Designing a minibinder for an NAD(P)H-dependent oxidoreductase

The target is an NAD(P)H-dependent oxidoreductase from Acidimicrobiia bacterium.

Target sequence: MKILGISGSLRSDSFNTAALRVAADVAPDGVTVEVHPLNDIPLYNFDVEEEVGFPEPVAVLRQAMADADGLLIASPEYNYSMTGALKNAIDWASRGGSDSPLKFIPTAMLGVGGRFGTLRAQLHLREVMLHAQARVVDDIQVYIPRSDAEFDDDRKVTSERYVHQIERLVAALAELINHG

Starting binder: DEEERRRRRLLIIIALILRFLEFVDENDFDDDEEADEIFDDFLEFLDAMNEFMDNGEGVTLRVRYNGNEFIIRFEGDDVDFPELAERFLEALR

Folding the sequences together gives this model.
Amino acid sequence: MKILGISGSLRSDSFNTAALRVAADVAPDGVTVEVHPLNDIPLYNFDVEEEVGFPEPVAVLRQAMADADGLLIASPEYNYSMTGALKNAIDWASRGGSDSPLKFIPTAMLGVGGRFGTLRAQLHLREVMLHAQARVVDDIQVYIPRSDAEFDDDRKVTSERYVHQIERLVAALAELINHG
Amino acid sequence: DEEERRRRRLLIIIALILRFLEFVDENDFDDDEEADEIFDDFLEFLDAMNEFMDNGEGVTLRVRYNGNEFIIRFEGDDVDFPELAERFLEALR
Repeated sequence: MKILGISGSLRSDSFNTAALRVAADVAPDGVTVEVHPLNDIPLYNFDVEEEVGFPEPVAVLRQAMADADGLLIASPEYNYSMTGALKNAIDWASRGGSDSPLKFIPTAMLGVGGRFGTLRAQLHLREVMLHAQARVVDDIQVYIPRSDAEFDDDRKVTSERYVHQIERLVAALAELINHG
Repeated sequence: DEEERRRRRLLIIIALILRFLEFVDENDFDDDEEADEIFDDFLEFLDAMNEFMDNGEGVTLRVRYNGNEFIIRFEGDDVDFPELAERFLEALR
């Protein structure tokens, strides 16, 4: 079982990218989490799509999503919302109507940062993924305020409370994948 | 049917988060310690709701705030989650 990890942060030392690595560490046997970076994804432009279809980095991302059994999205919060990079990647992935790899894909989300652990970013992301017709895990919410958690030198959360919540989230995503 | 139930729960969660954010704005919780406590209490409310919706058995949430304890029960067949959330938030004032 393969989960594709998507971090909304482009920087190398991101707490949100590190949270996906924690998810990989605590994943059940037979479940892998592989992070796909968004650094090379160009801004969505309808003229580009009309002329050339999907630029190579976009096509690679869309194929990685199509090959995955589910998505795990770690969203930082800037200006009460998800990052422009994350929304842009979703915009590209949503193209193609019924051929969109977002349609019916099992999806979970988490976030590290802000006063409420990216609550507003995830609120907006839930609306976006609902429209994309992704199958969002709905019985576990993971919000990690930076001030409330402990981290190691690699930015991985070490607080038992949050590590356990990530573990439960990955298990719930795996269960959703197995149900169909 | 199961996908319809999942969509319904997601919409309820969205509505509750929106109400929580409105509550925070209305009460000007700029103190980090107070905001952290209120947020933790709200997350406990969501966990109790999710447990009730998953299992169908009654769930009792006990919340301590400002030296007071109050109780919210999730029970029965026709729970009005927005109404329970409103009562929960008012108890935090």

Every structure and binding outcome here is computed, and none is measured.

1. Problem: What does mutating the starting binder's leucine 18 to arginine do? Solution: It is predicted to boost binding greatly. On helix 1, Leu18 rests against target Leu123, whereas Arg18 forms a salt bridge with target Glu127, a pairing of opposite charges that probably explains the gain. This design becomes the reference, the best so far, which each design builds on and is compared with until it is replaced.

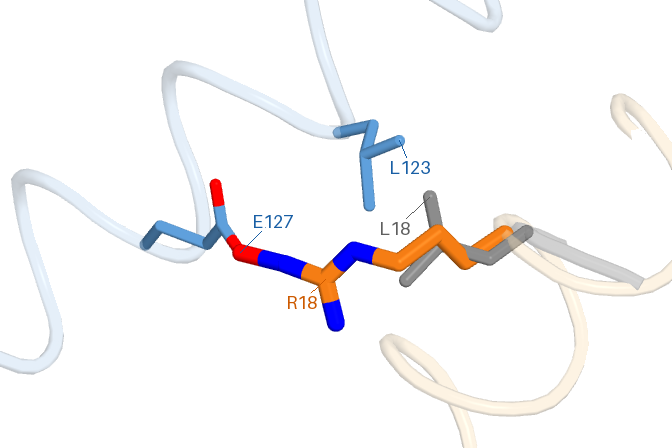
Leucine 18 to arginine, with the old side chain gray, the new one orange, and target Leu123 and Glu127 blue. In every panel, a dashed line is a polar contact in that particular model; the text counts only contacts that most of the models share.

2. Problem: How do leucine 11 to asparagine and aspartate 30 to alanine fare? Solution: Together they are expected to hurt. Asn11 only grazes target Leu130, which leucine packed against. In a binder loop, Ala30 loses a salt bridge to target Arg120 and a backbone hydrogen bond to target Arg115. Either site could be responsible.

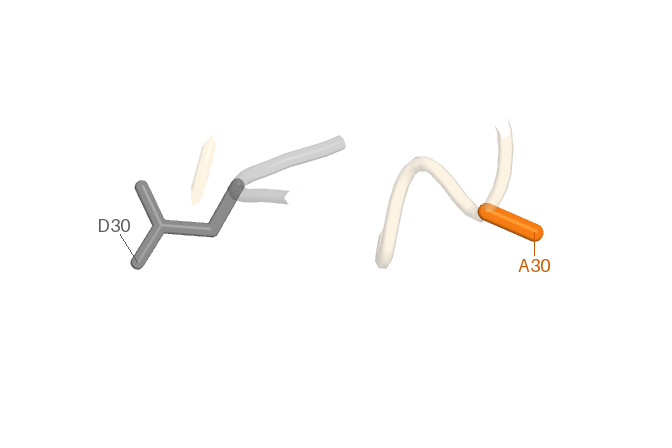
Aspartate 30 to alanine, with the old binder overlaid on the new pose and no target residue near enough to draw.

3. Problem: What follows from glutamate 3 to threonine, arginine 9 to valine and aspartate 32 to serine? Solution: The design is predicted to bind worse. Helix 1 gives up salt bridges from position 3 to target Arg135 and from position 9 to target Asp138. Ser32 keeps the backbone hydrogen bond to target Arg115, so the lost charge pairs seem the likelier cause.

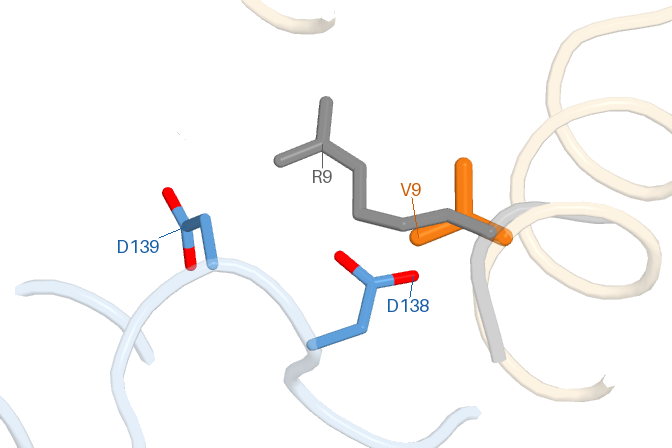
Arginine 9 to valine beside target Asp138 and Asp139.

4. Problem: What about glutamate 3 to glutamine, aspartate 30 to tyrosine and alanine 35 to glycine? Solution: These mutations are predicted to weaken binding. Gln3 and Tyr30 lose salt bridges to target Arg135 and Arg120, respectively. Gly35 gives up most of alanine's contact with target Arg115 and Phe116, and may also loosen helix 2.

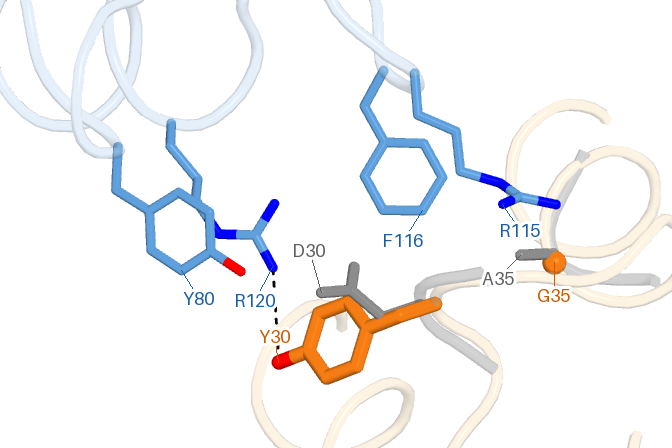
Aspartate 30 to tyrosine and alanine 35 to glycine, with target Tyr80, Arg115, Phe116 and Arg120.

5. Problem: What happens with arginine 18 to glutamate, aspartate 32 to tryptophan and leucine 46 to valine? Solution: The combination is predicted to be damaging. Glu18 faces target Glu127 with a like charge, probably turning attraction into repulsion. Trp32 loses the backbone hydrogen bond to target Arg115, while position 46 still only brushes target Gln141.

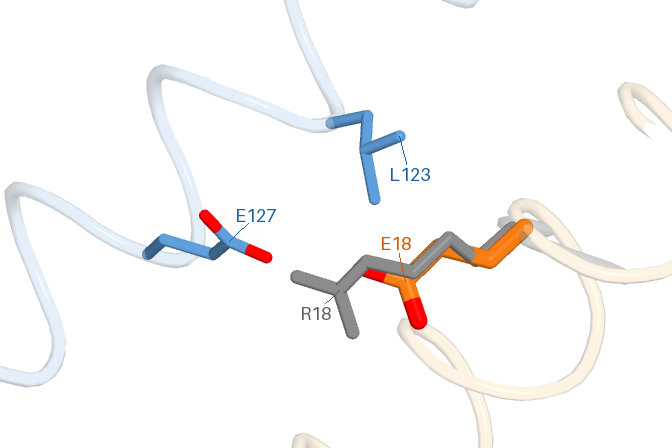
Arginine 18 to glutamate near target Leu123 and Glu127.

6. Problem: How does a design with leucine 10 to glutamate, arginine 18 to glutamate and leucine 84 to glutamine compare? Solution: It is predicted to bind far worse. Glu10 gains a salt bridge to target Arg126, but leaves target Leu130 and sits near target Asp138. Glu18 again confronts target Glu127, so repulsion plausibly outweighs the gain. Position 84, on helix 3, makes no lasting target contact.

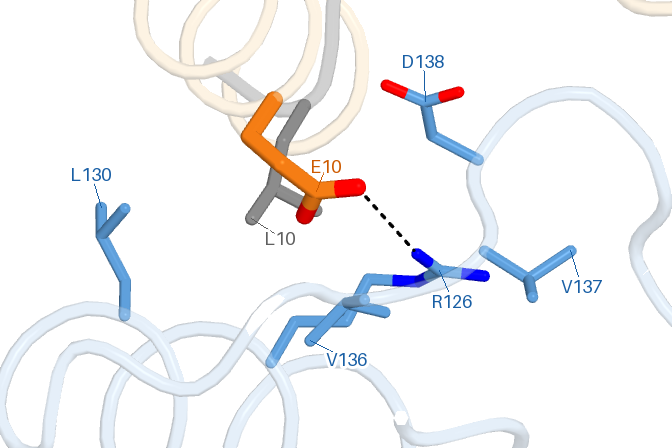
Leucine 10 to glutamate among target Arg126, Leu130, Val136 and Asp138.

7. Problem: What does arginine 9 to histidine do alone? Solution: It is predicted to be tolerated, leaving the reference unchanged. His9 still packs against target Asp138, and a hydrogen bond replaces the salt bridge, apparently an adequate substitute here.

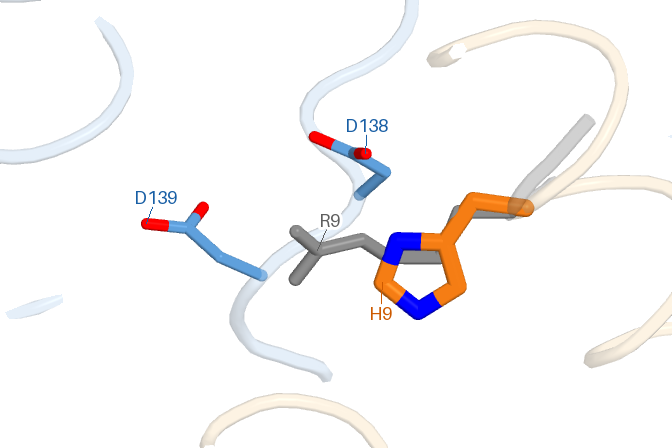
Arginine 9 to histidine beside target Asp138 and Asp139.

8. Problem: What comes of leucine 21 to glutamate with aspartate 36 to tryptophan? Solution: The pair is predicted to diminish binding sharply. Glu21 gains a salt bridge to target Arg120 but loses leucine's contact with target Phe116. Trp36 trades a salt bridge to target Arg115 for a hydrogen bond to its backbone and broader packing. Binder Glu3 also leaves target Arg135. Lost charge pairs and a charge in a hydrophobic patch may both cost.

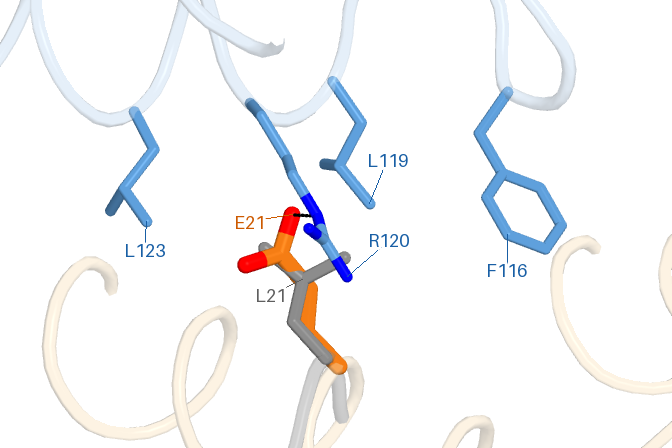
Leucine 21 to glutamate among target Phe116, Leu119, Arg120 and Leu123.

9. Problem: How do arginine 6 to glutamate and alanine 35 to valine fare? Solution: Predicted binding hardly changes, and the reference stays. Position 6 leaves target Leu176 to pair with target Arg135, but binder Glu3 loses that same partner, suggesting an even exchange. Val35 keeps alanine's contacts with target Arg115 and Phe116.

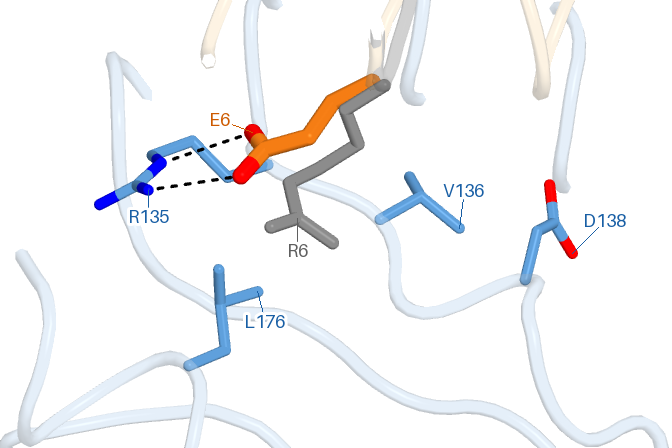
Arginine 6 to glutamate near target Arg135, Asp138 and Leu176.

10. Problem: What is the effect of leucine 43 to tyrosine and leucine 46 to glutamine? Solution: They are predicted to be severely damaging. In the reference's helix 2, Leu43 lies against target Tyr143 and Leu46 skims target Gln141. The mutated binder cannot be placed reliably on the target, so contacts cannot explain the result.

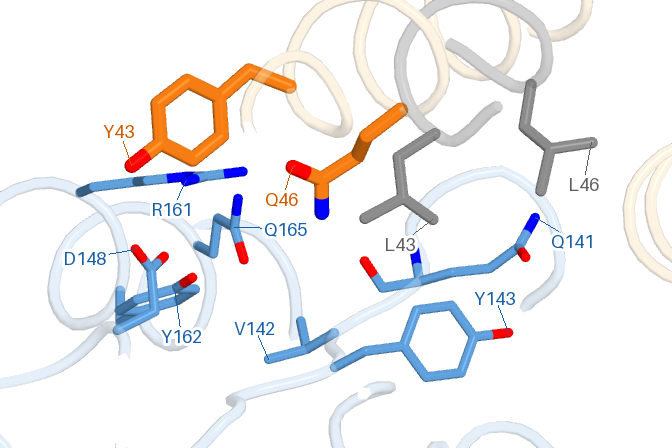
Leucine 43 to tyrosine and leucine 46 to glutamine, overlaid on the earlier pose near target Gln141 and Tyr143.

11. Problem: What about arginine 7 to leucine, leucine 11 to glutamine and isoleucine 14 to methionine? Solution: The set is predicted to be tolerated, but is not kept. Leu7 maintains contact with target Leu130 while Gln11 mostly loses it. Met14 retains target Leu123, Arg126 and Glu127 and reaches that leucine too, perhaps compensating.

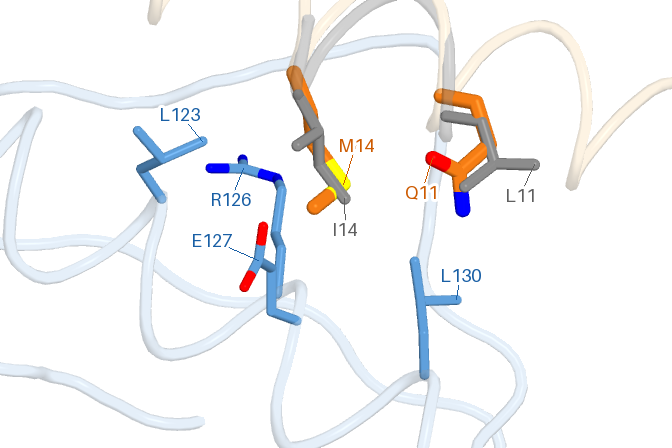
Isoleucine 14 to methionine and leucine 11 to glutamine, with target Leu123, Arg126, Glu127 and Leu130.

12. Problem: What happens with alanine 35 to leucine and leucine 46 to glutamine? Solution: They are expected to help, and this design becomes the reference. Gln46 turns a glancing contact with target Gln141 into packing and a hydrogen bond, while Leu35 keeps target Arg115 but leaves target Phe116. Binder Arg9 gains hydrogen bonds to the backbone of target Asp138 and Asp139. The added polar contacts may explain the gain, though neither mutation is tested alone.

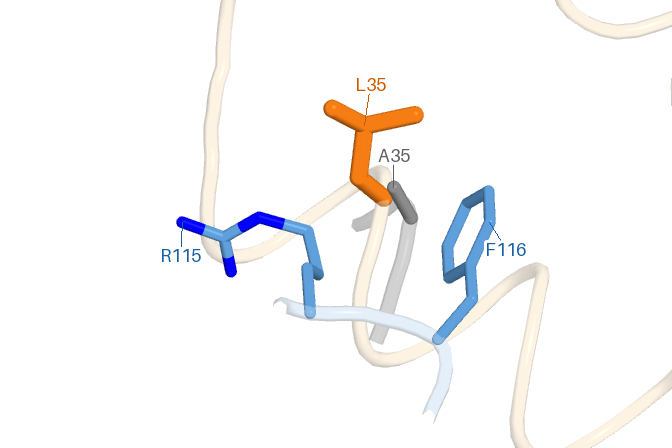
Alanine 35 to leucine beside target Arg115 and Phe116.

13. Problem: How does arginine 9 to histidine fare alongside glycine 56 to asparagine? Solution: Binding is predicted to weaken. His9 hydrogen bonds to target Asp138, but lacks arginine's bonds to the target backbone and its salt bridge, now with target Asp139. Arginine may matter more in this reference, or Asn56, outside the interface, may strain its loop.

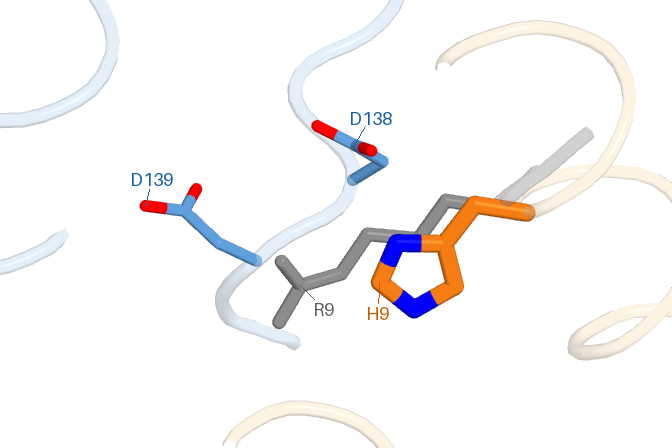
Arginine 9 to histidine near target Asp138 and Asp139.

14. Problem: What do aspartate 32 to phenylalanine and phenylalanine 39 to leucine do? Solution: They are expected to hurt considerably. Phe32 still touches target Arg115, without aspartate's salt bridge or backbone hydrogen bond. The smaller Leu39 keeps target Phe116 but no longer reaches target Tyr143. Both losses on helix 2 could contribute.

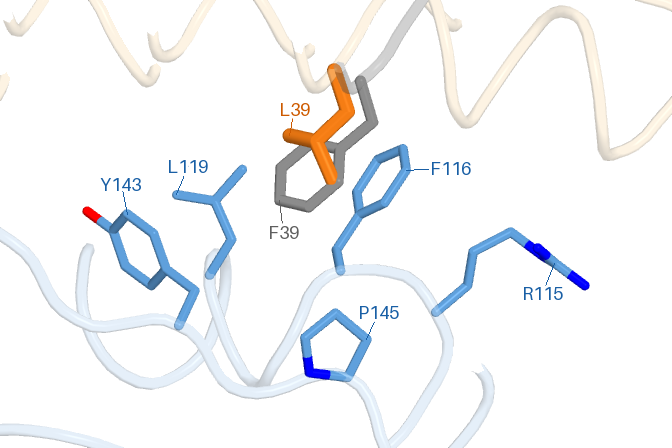
Phenylalanine 39 to leucine among target Phe116, Leu119 and Tyr143.

15. Problem: What follows from leucine 10 to asparagine, leucine 43 to valine and phenylalanine 70 to glycine? Solution: The combination is predicted to be advantageous, and all three enter the reference. Asn10 retains most of leucine's packing and adds hydrogen bonds to target Arg126 and the backbone of target Val136. Binder Arg6 gains a salt bridge to target Asp138. Val43 largely withdraws from target Tyr143, and position 70, on strand 2, stays off the interface. The neutral amide at 10 is a plausible but unproven cause.

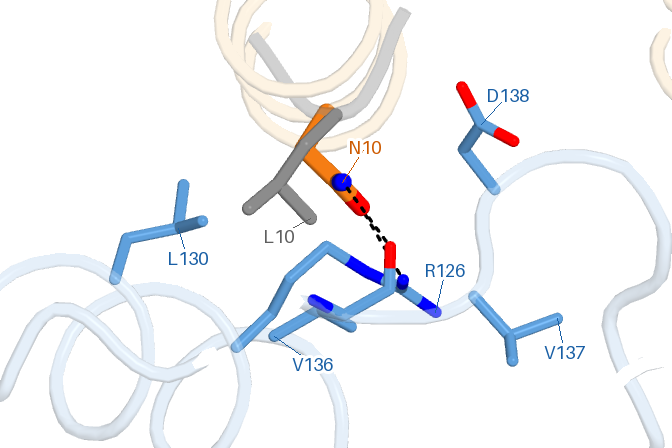
Leucine 10 to asparagine among target Arg126, Leu130, Val136 and Asp138.

16. Problem: What comes of arginine 9 to histidine, valine 59 to proline and threonine 60 to valine? Solution: This design is predicted to bind worse. His9 hydrogen bonds to target Asp138 but loses the salt bridge to it and the contact with target Asp139. Positions 59 and 60 do not engage the target, although proline could disrupt strand 1.

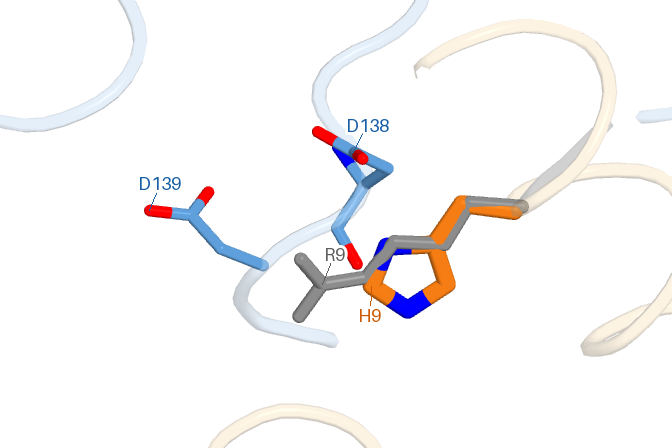
Arginine 9 to histidine with target Asp138 and Asp139.

17. Problem: How do glutamate 3 to tyrosine, arginine 18 to alanine and leucine 21 to glutamate fare? Solution: They are predicted to diminish binding greatly. Tyr3 and Ala18 forfeit salt bridges to target Arg135 and Glu127, respectively, and Glu21 again loses target Phe116. New salt bridges from binder Glu21 and Asp25 to target Arg120 apparently cannot compensate.

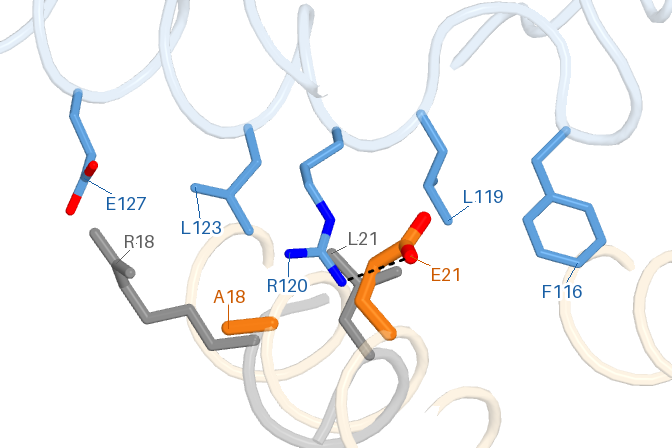
Leucine 21 to glutamate and arginine 18 to alanine, with target Phe116, Arg120, Leu123 and Glu127.

18. Problem: What does threonine 60 to valine do alone? Solution: It is predicted to be tolerated, and the reference stands. Neither side chain makes lasting contact with the target. This suggests that His9, Pro59 or both account for the decline in design 16.

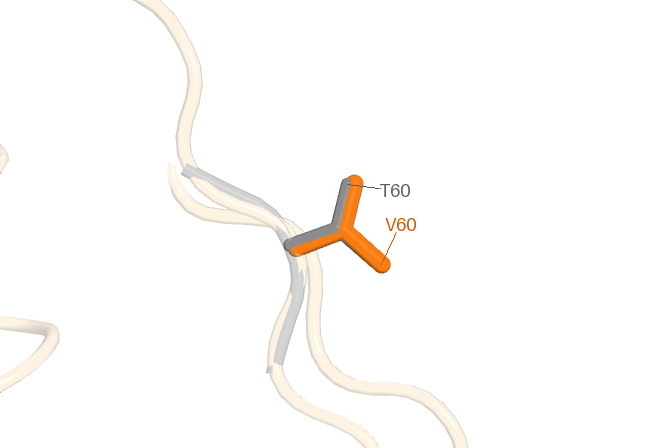
Threonine 60 to valine, with no target residue near enough to draw.

Design 15 is the best overall and is predicted to bind far better than the start, with a confidently modelled interface. It carries Asn10, Arg18, Leu35, Val43, Gln46 and Gly70.

Final binder: DEEERRRRRNLIIIALIRRFLEFVDENDFDDDEELDEIFDDFVEFQDAMNEFMDNGEGVTLRVRYNGNEGIIRFEGDDVDFPELAERFLEALR

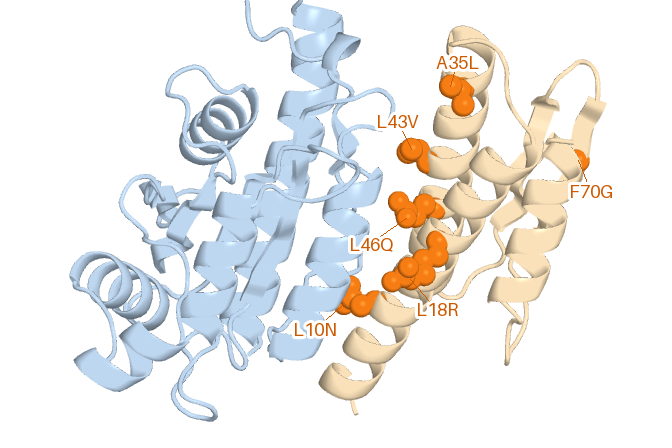
The final complex, with the target pale blue, the binder pale orange and side chains that differ from the start as orange spheres.

The predictions favor a hydrophobic center bordered by matched charges and hydrogen bonds. Binder Ile14, Ile17, Phe20, Leu21, Val24 and Phe39 cover target Phe116, Leu119, Leu123 and Tyr143. The clearest preference, and the only gain isolated to one mutation, is arginine at binder position 18, opposite target Glu127.

Combined mutations suggest keeping acidic side chains at binder positions 3, 30, 32 and 36 for the target's arginines, and arginine at 9 for target Asp138 and Asp139. They also favor neutral amides at 10, facing target Arg126 and Val136, and at 46, facing target Gln141. The predictions argue against glutamate at 10, 18 or 21 and, more tentatively, tyrosine at 43, leucine at 39 and proline at 59, though each appears only alongside other mutations.